Side-chain replacements in a nanobody against an Akkermansia metallophosphoesterase family protein

The target was a metallophosphoesterase family protein from an unclassified Akkermansia, possibly a single domain of it.

Target sequence: MLIAAISDIHDHTVNLALILEEIRESNCSRIVCMGDICEPSTLHELIESTRGIPVDIAYGNNDEAYGLQMVASKAAHITLQGSVGKLTSDNFKLAFTHYPHHAGKLAASGMYDAVLYGHDHRAAVSRIGSCILANPGEVVGNRSGKSSYGILDTEAKTFTIHPLTFHP

Starting nanobody, numbered sequentially along the chain: QVQLVESGGGLVQAGGSLRLSCAASRSISSLDSMGWYRQAPGKQRELVADIIGPDIKLYADSVKGRFTIARDNAKNTAYLQMNSLKPEDTAVYYCNASYYDHDDVDLWGQGTQVTVSS

Folding the sequences together gives this model.
Amino acid sequence: MLIAAISDIHDHTVNLALILEEIRESNCSRIVCMGDICEPSTLHELIESTRGIPVDIAYGNNDEAYGLQMVASKAAHITLQGSVGKLTSDNFKLAFTHYPHHAGKLAASGMYDAVLYGHDHRAAVSRIGSCILANPGEVVGNRSGKSSYGILDTEAKTFTIHPLTFHP
Amino acid sequence: QVQLVESGGGLVQAGGSLRLSCAASRSISSLDSMGWYRQAPGKQRELVADIIGPDIKLYADSVKGRFTIARDNAKNTAYLQMNSLKPEDTAVYYCNASYYDHDDVDLWGQGTQVTVSS
């Protein structure tokens, strides 16, 4: 299974749209978002651009949960999972959360095959034991100078960072 | 300076129960983590149970189904309910807290002894 990962959108709907177009051209069956969307209108854009693909979301520190819940309640393919999200596919256990420190503790627990995070806007791939610990980078692109997303391959047990190669 | 104070340790017979408490001297955010580690003589310190942020609970395999961790945010206190205690649970139990936004700061209590007699 291929799972696309995005984080730290910060209302940059132009980069979001470009990333989602690349994700649509991939064979990803799911999308996970590690938060900092931030406005309900940005979540609306995410919803409209991801029809037919399940999207699971963990909250970031800049997300307004009530407003996001109101928008998400109108879309069957969106699941707001709260402070941590979890997915299991064919015995592959994925957790995703916004904060790097929480992700590190989850990865060190030995309970997951991968833990994805965001918050610090830095794309990174590492491992704690056999557990993948990764940040897809930021959609917004203004902290690191690059907009990126990630693809988790649950069969190969790999996480690959995909930078946008062109920004308008 | 935030201090963690453990209480509730002691001597108990196998099959018995104890409840550990860990109180923080200042407010700890609901996004921070609080948990318990233990160290038996001649062994490395190991995770027992942890609450990560508001609602993630982790347990070591050796204690699943016997131990329950809980947190009272209003009191800045974590609790560890230890049931069906075994002699191999004998250790010094340390409370730990970690800040969600400070990578290099962990807080540790001074430890409380738990001794389970056979």

All structures and outcomes here were computed, and none was measured in an assay.

In the first trial, S33L, G53K, D55E and Y100F in the binder were expected to lower affinity sharply. In the starting model, binder S33 lay against target K105, D55 hydrogen-bonded to target S83, and Y100 rested on target Y99. Larger side chains at 33 and 53 may have crowded the interface, but the variant had no reliable pose to confirm this.

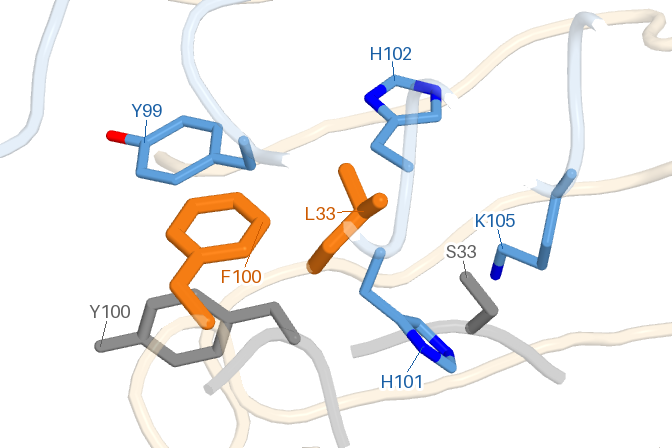
Binder replacements Y100F and S33L near target Y99, H101, H102 and K105, with old side chains gray, new ones orange and target residues blue. Only one of the repeated predictions is pictured each time, with dashes for its possible hydrogen bonds; the description keeps to bonds found in a majority of the models.

Following L58V, Y59N, S98Q and Y99H, the modelled complex was less stable than the starting one, and its arrangement was uncertain. Binder L58 in CDR2 had made hydrophobic contact with target L106 and M111, whereas the other replaced residues only grazed the target. The shorter valine may have fallen short of that patch.

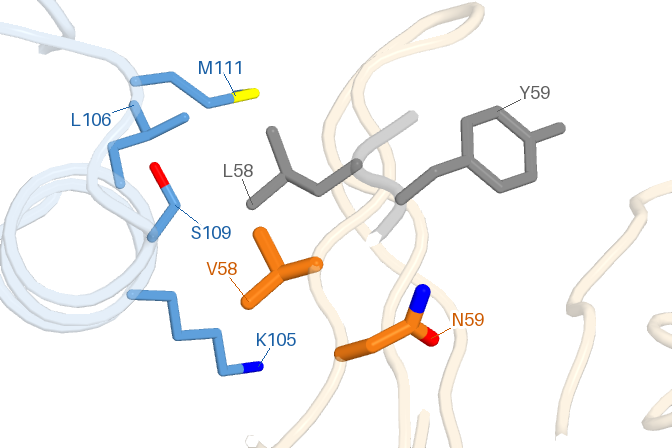
L58V and Y59N near target K105, L106, S109 and M111.

Introduced alone, I56T was a setback for predicted binding and left no dependable pose. Binder I56 had leaned on target V84. Threonine keeps the branched shape but is smaller and more polar, which probably weakened that contact in this setting.

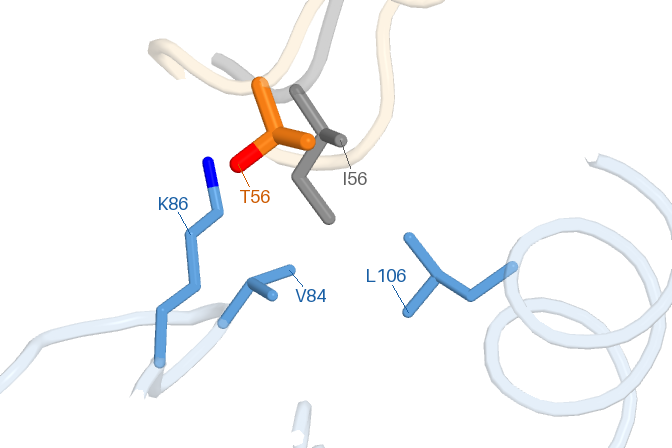
I56T near target V84, K86 and L106.

The combination D50L, I56V, S98R and Y100N was expected to reduce affinity greatly, and could not be placed with confidence. Leucine could not preserve the salt bridge from binder D50 to target K105, and arginine at 98 brought a positive charge near that same lysine. Both were plausible causes, as were the smaller side chains facing target V84 and Y99.

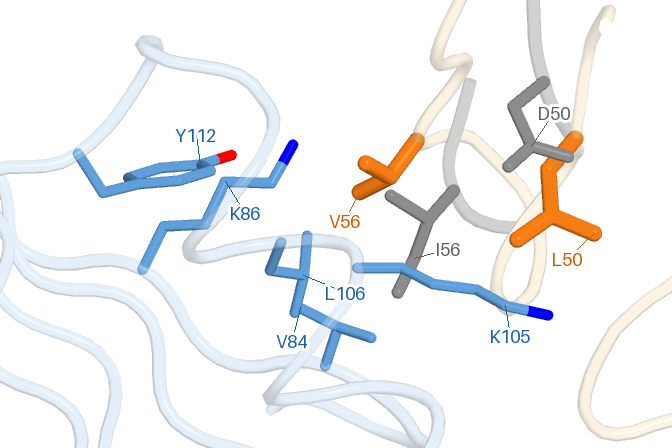
I56V and D50L near target V84, K86, K105 and L106.

After P54G, D55Y, Y59W and D103S, the predicted complex was much less stable, with no settled pose. Of these binder residues, only D55 had made a definite contact, its hydrogen bond to target S83. Exchanging proline for glycine may also have loosened CDR2.

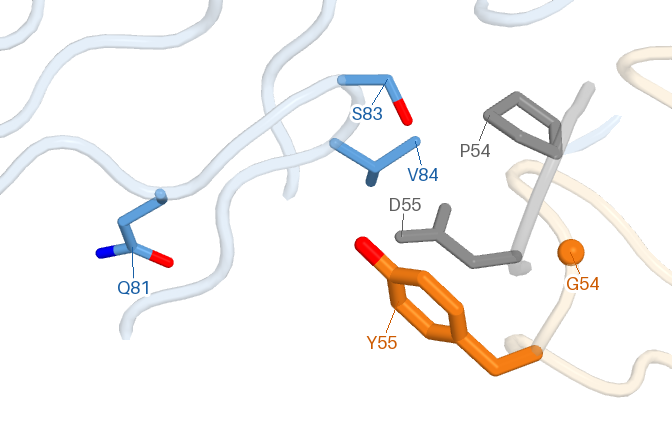
D55Y and P54G near target Q81, S83 and V84.

Together, the binder replacements L31F, S98D, Y99I and H102R were a large setback for computed binding. L31 in CDR1 had touched target Y99 and made a backbone hydrogen bond to target H102, while the CDR3 residues had contributed little contact. A bulkier ring at 31 might have disturbed that fit, though no trustworthy pose emerged.

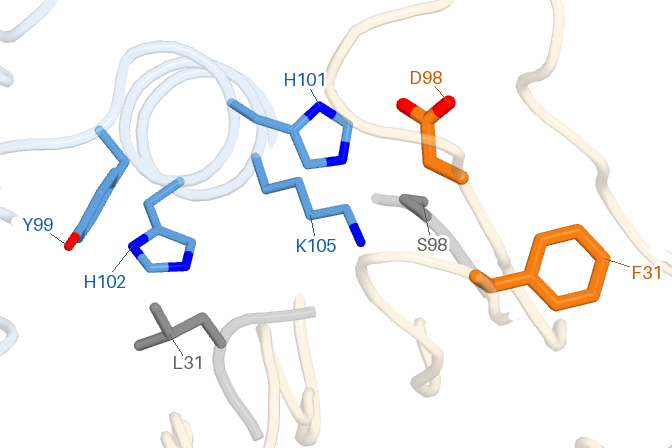
S98D and L31F near target Y99, H101, H102 and K105.

The set L31F, D50Q, I52V and Y99T was also expected to weaken binding severely, leaving the pose unresolved. Glutamine removed the charge that had paired with target K105. Valine shortened binder I52, which had nestled against H102, K105 and L106 on a target helix.

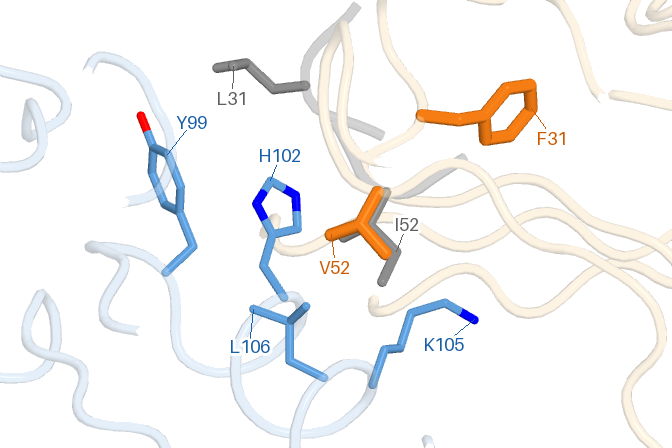
I52V and L31F, laid onto the earlier design's pose, near target Y99, H102, K105 and L106.

With I52P alone, the modelled complex was far less stable and had no convincing pose. Proline lacks isoleucine's reach and constrains the backbone, so it probably spoiled both the fit against that helix and the local shape of CDR2.

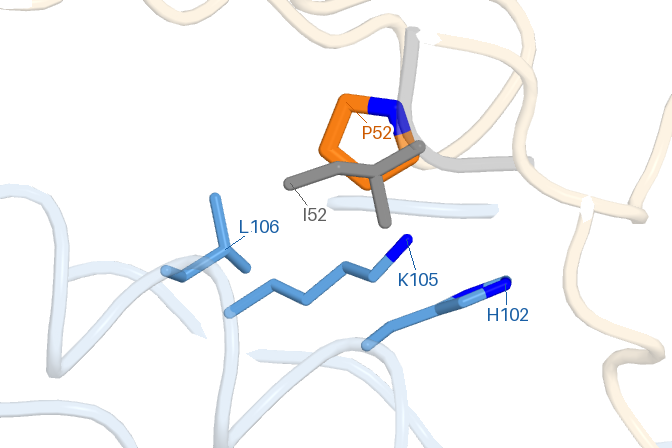
I52P near target H102, K105 and L106.

Introduced together, I56T, K57L, S98D and D104F were a large improvement for predicted binding, and this variant became the working design. Where binder S98 had only skimmed the target, D98 formed a salt bridge with target K105 and a hydrogen bond to target H102. F104 lay against target H101, where aspartate had made no lasting contact. T56 kept target V84 and added a hydrogen bond to target K86, while L57 just brushed target M111.

The pose shifted as well. Binder S33 now hydrogen-bonded to target K105, D50 settled against that lysine, and I52 reached target V84, while the hydrogen bonds from binder L31 and D55 disappeared. I56T had fared poorly alone and S98D in other company, so the gain could be credited only to the combination.

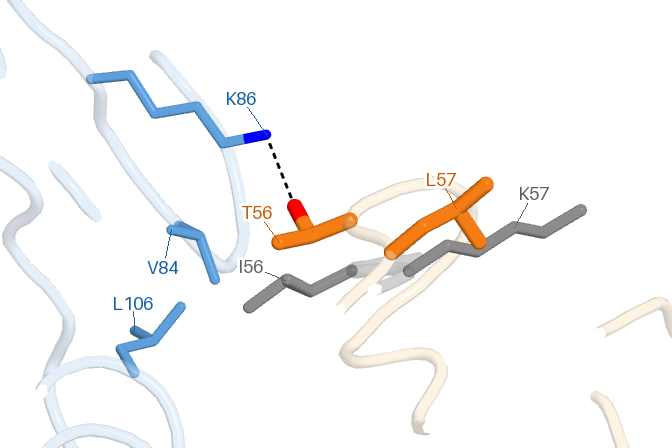
I56T and K57L near target V84, K86 and L106.

Made on this new background, S33Y was expected to lower affinity sharply. The tyrosine gave up serine's hydrogen bond to target K105 and lay on target H102 instead. The pose moved, and binder I52 lost target V84 and H102. New CDR2 contacts, including a salt bridge from binder D55 to target K86, did not compensate. The ring was probably too large for the site.

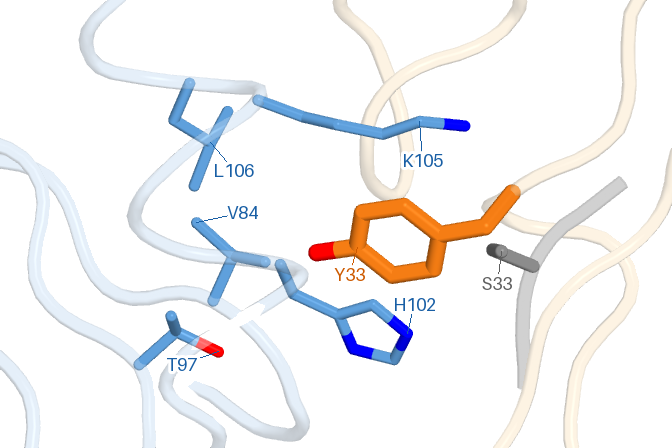
S33Y near target V84, H102, K105 and L106.

Following L58I, the predicted complex was more stable, and the replacement was carried into the working design. Leucine and isoleucine both rested on target K105 and L106, so the contacts did not explain the gain. Branching closer to the backbone may simply have fitted better.

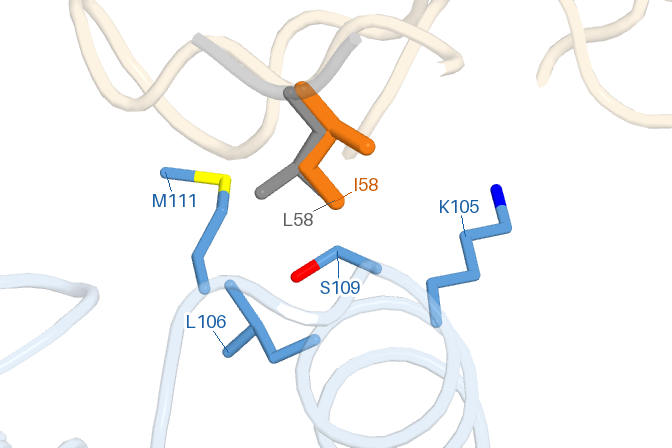
L58I near target K105, L106, S109 and M111.

Against that design, D32E, I52T, P54Y and D98Q were a major setback for predicted binding, with no reliable pose. Threonine put a hydroxyl where binder I52 had met target V84, H102 and L106. Glutamine removed the charge of binder D98, which by then paired with target K105 and hydrogen-bonded to target H101 and H102. Either loss could have been costly.

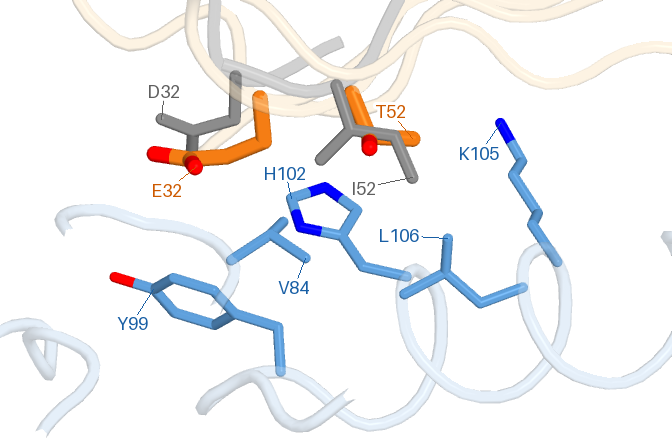
I52T and D32E near target V84, Y99, H102, K105 and L106.

The replacements D32E, D50E, G53S and Y100D were expected to cut affinity heavily. Binder E50 kept the salt bridge to target K105, E32 lay against target Y99 and H102, and S53 gained a backbone hydrogen bond to target S83. However, binder S33 lost its bond to target K105, and position 100 traded aromatic contact with target Y99 and H119 for hydrogen bonds to target N61 and Y99. The new polar contacts apparently did not repay those losses.

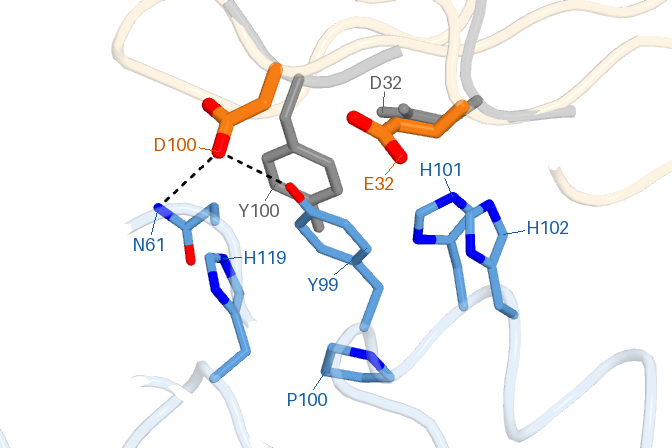
Y100D and D32E near target N61, Y99, H102 and H119.

After D32E, S33Y, D98N and Y100L, the computed complex was much less stable and its geometry uncertain. S33Y had already been damaging alone. Here the binder also lost the charge facing target K105 at 98 and the ring facing target Y99 and H119 at 100.

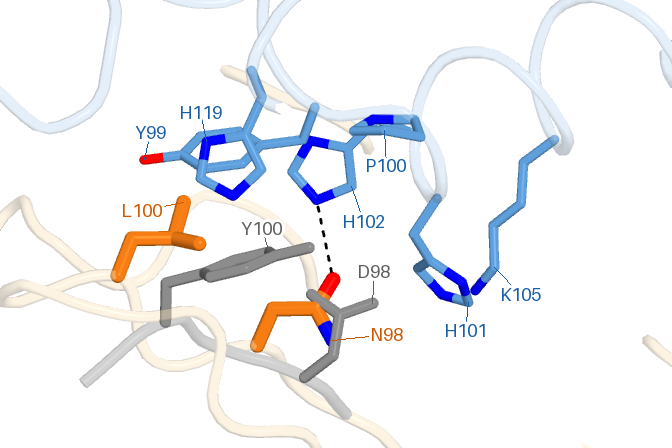
Y100L and D98N near target Y99, H101, H102, K105 and H119.

Combined, S33T, T56I, D98I and F104Y were a large setback for predicted binding, again without a credible pose. Isoleucine could make none of binder D98's polar contacts, which seemed the likeliest cause. The restored I56 near target V84 and K86 could not be judged separately.

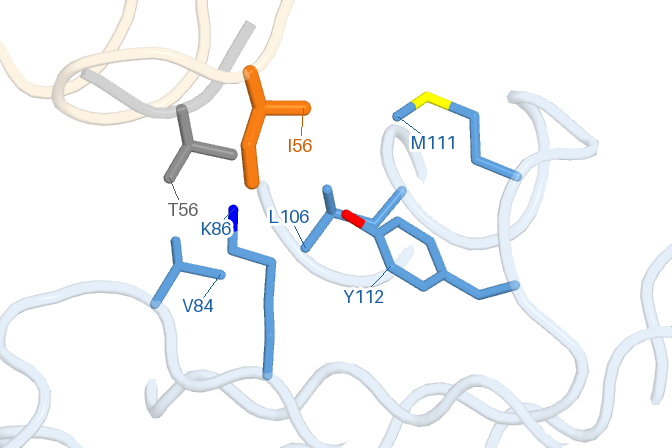
T56I near target V84, K86, L106 and M111.

V105L in the binder was expected to leave affinity essentially intact, and it was not kept. Neither side chain at this CDR3 position made steady contact with the target.

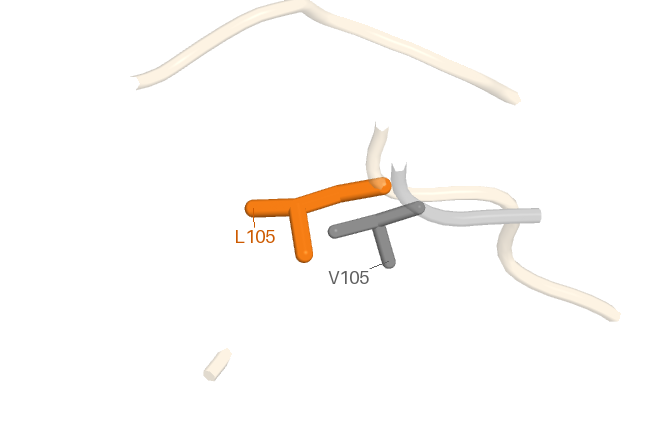
V105L, with no target residue close enough to be drawn.

Following D32Y, I52L, L57I and Y100Q, the modelled complex was far less stable. Binder Y32 met target H102, but L52 no longer reached target V84, I57 left target M111, and Q100 only grazed target Y99. The pose shifted and the salt bridge from binder D50 to target K105 broke. Gains elsewhere, including a hydrogen bond from binder N96 to that lysine, apparently fell short.

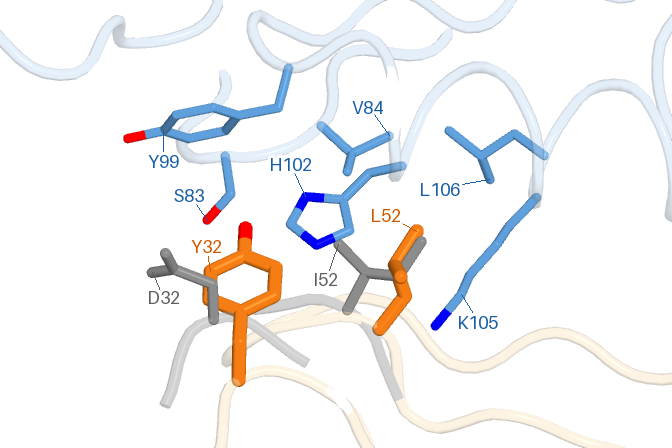
I52L and D32Y near target V84, Y99, H102, K105 and L106.

On its own, Y100G was a setback for predicted binding. Glycine lost target H119 and scarcely met target Y99. Binder F104 also left target H101, and D98 lost its hydrogen bond to target H102, despite new contacts from binder L31, S33 and N96. The tyrosine therefore seemed to help position the rest of CDR3.

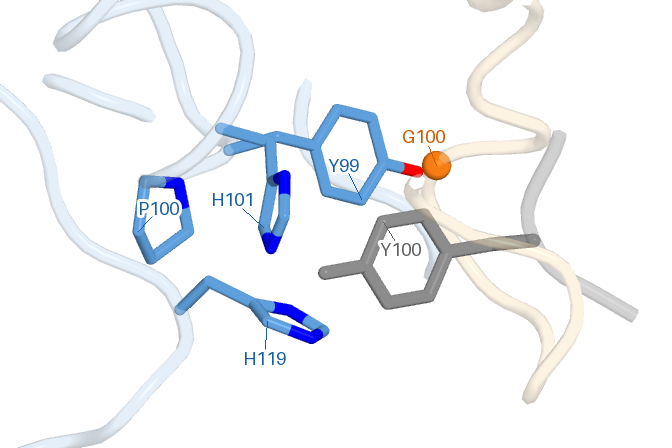
Y100G near target Y99, P100, H101 and H119.

The best design overall carried I56T, K57L, L58I, S98D and D104F. It was predicted to bind far better than the start, with moderate confidence in its interface.

Final sequence: QVQLVESGGGLVQAGGSLRLSCAASRSISSLDSMGWYRQAPGKQRELVADIIGPDTLIYADSVKGRFTIARDNAKNTAYLQMNSLKPEDTAVYYCNADYYDHDFVDLWGQGTQVTVSS

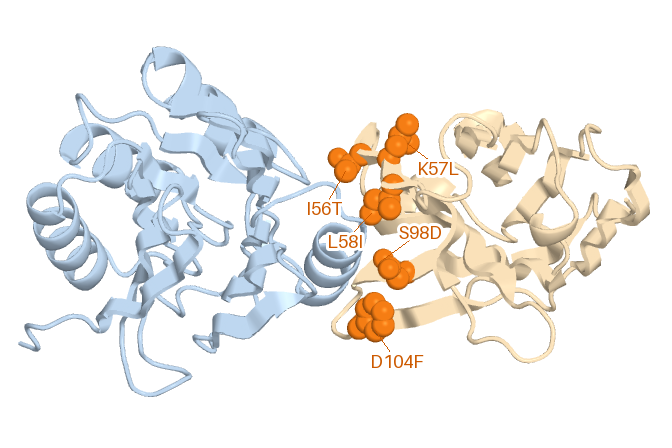
The whole final complex, with the target pale blue, the binder pale orange and side chains that differ from the start as orange spheres.

For this target, the predictions favored surrounding K105 with acidic side chains at binder positions 50 and 98 and a small hydrogen-bonding serine at 33. They favored isoleucines at binder 52 and 58 against the patch around target L106, and aromatic rings at binder 100 and 104 against target Y99, H119 and H101. Threonine at binder 56 suited target V84 and K86, but only alongside its companion replacements.

The predictions argued against a bulky ring at binder 33, proline at 52 and removing the side chain at 100. Every variant that neutralized binder D50 or D98 also fared badly, although each carried other replacements. New polar contacts did not rescue designs that gave up the hydrophobic and aromatic fit.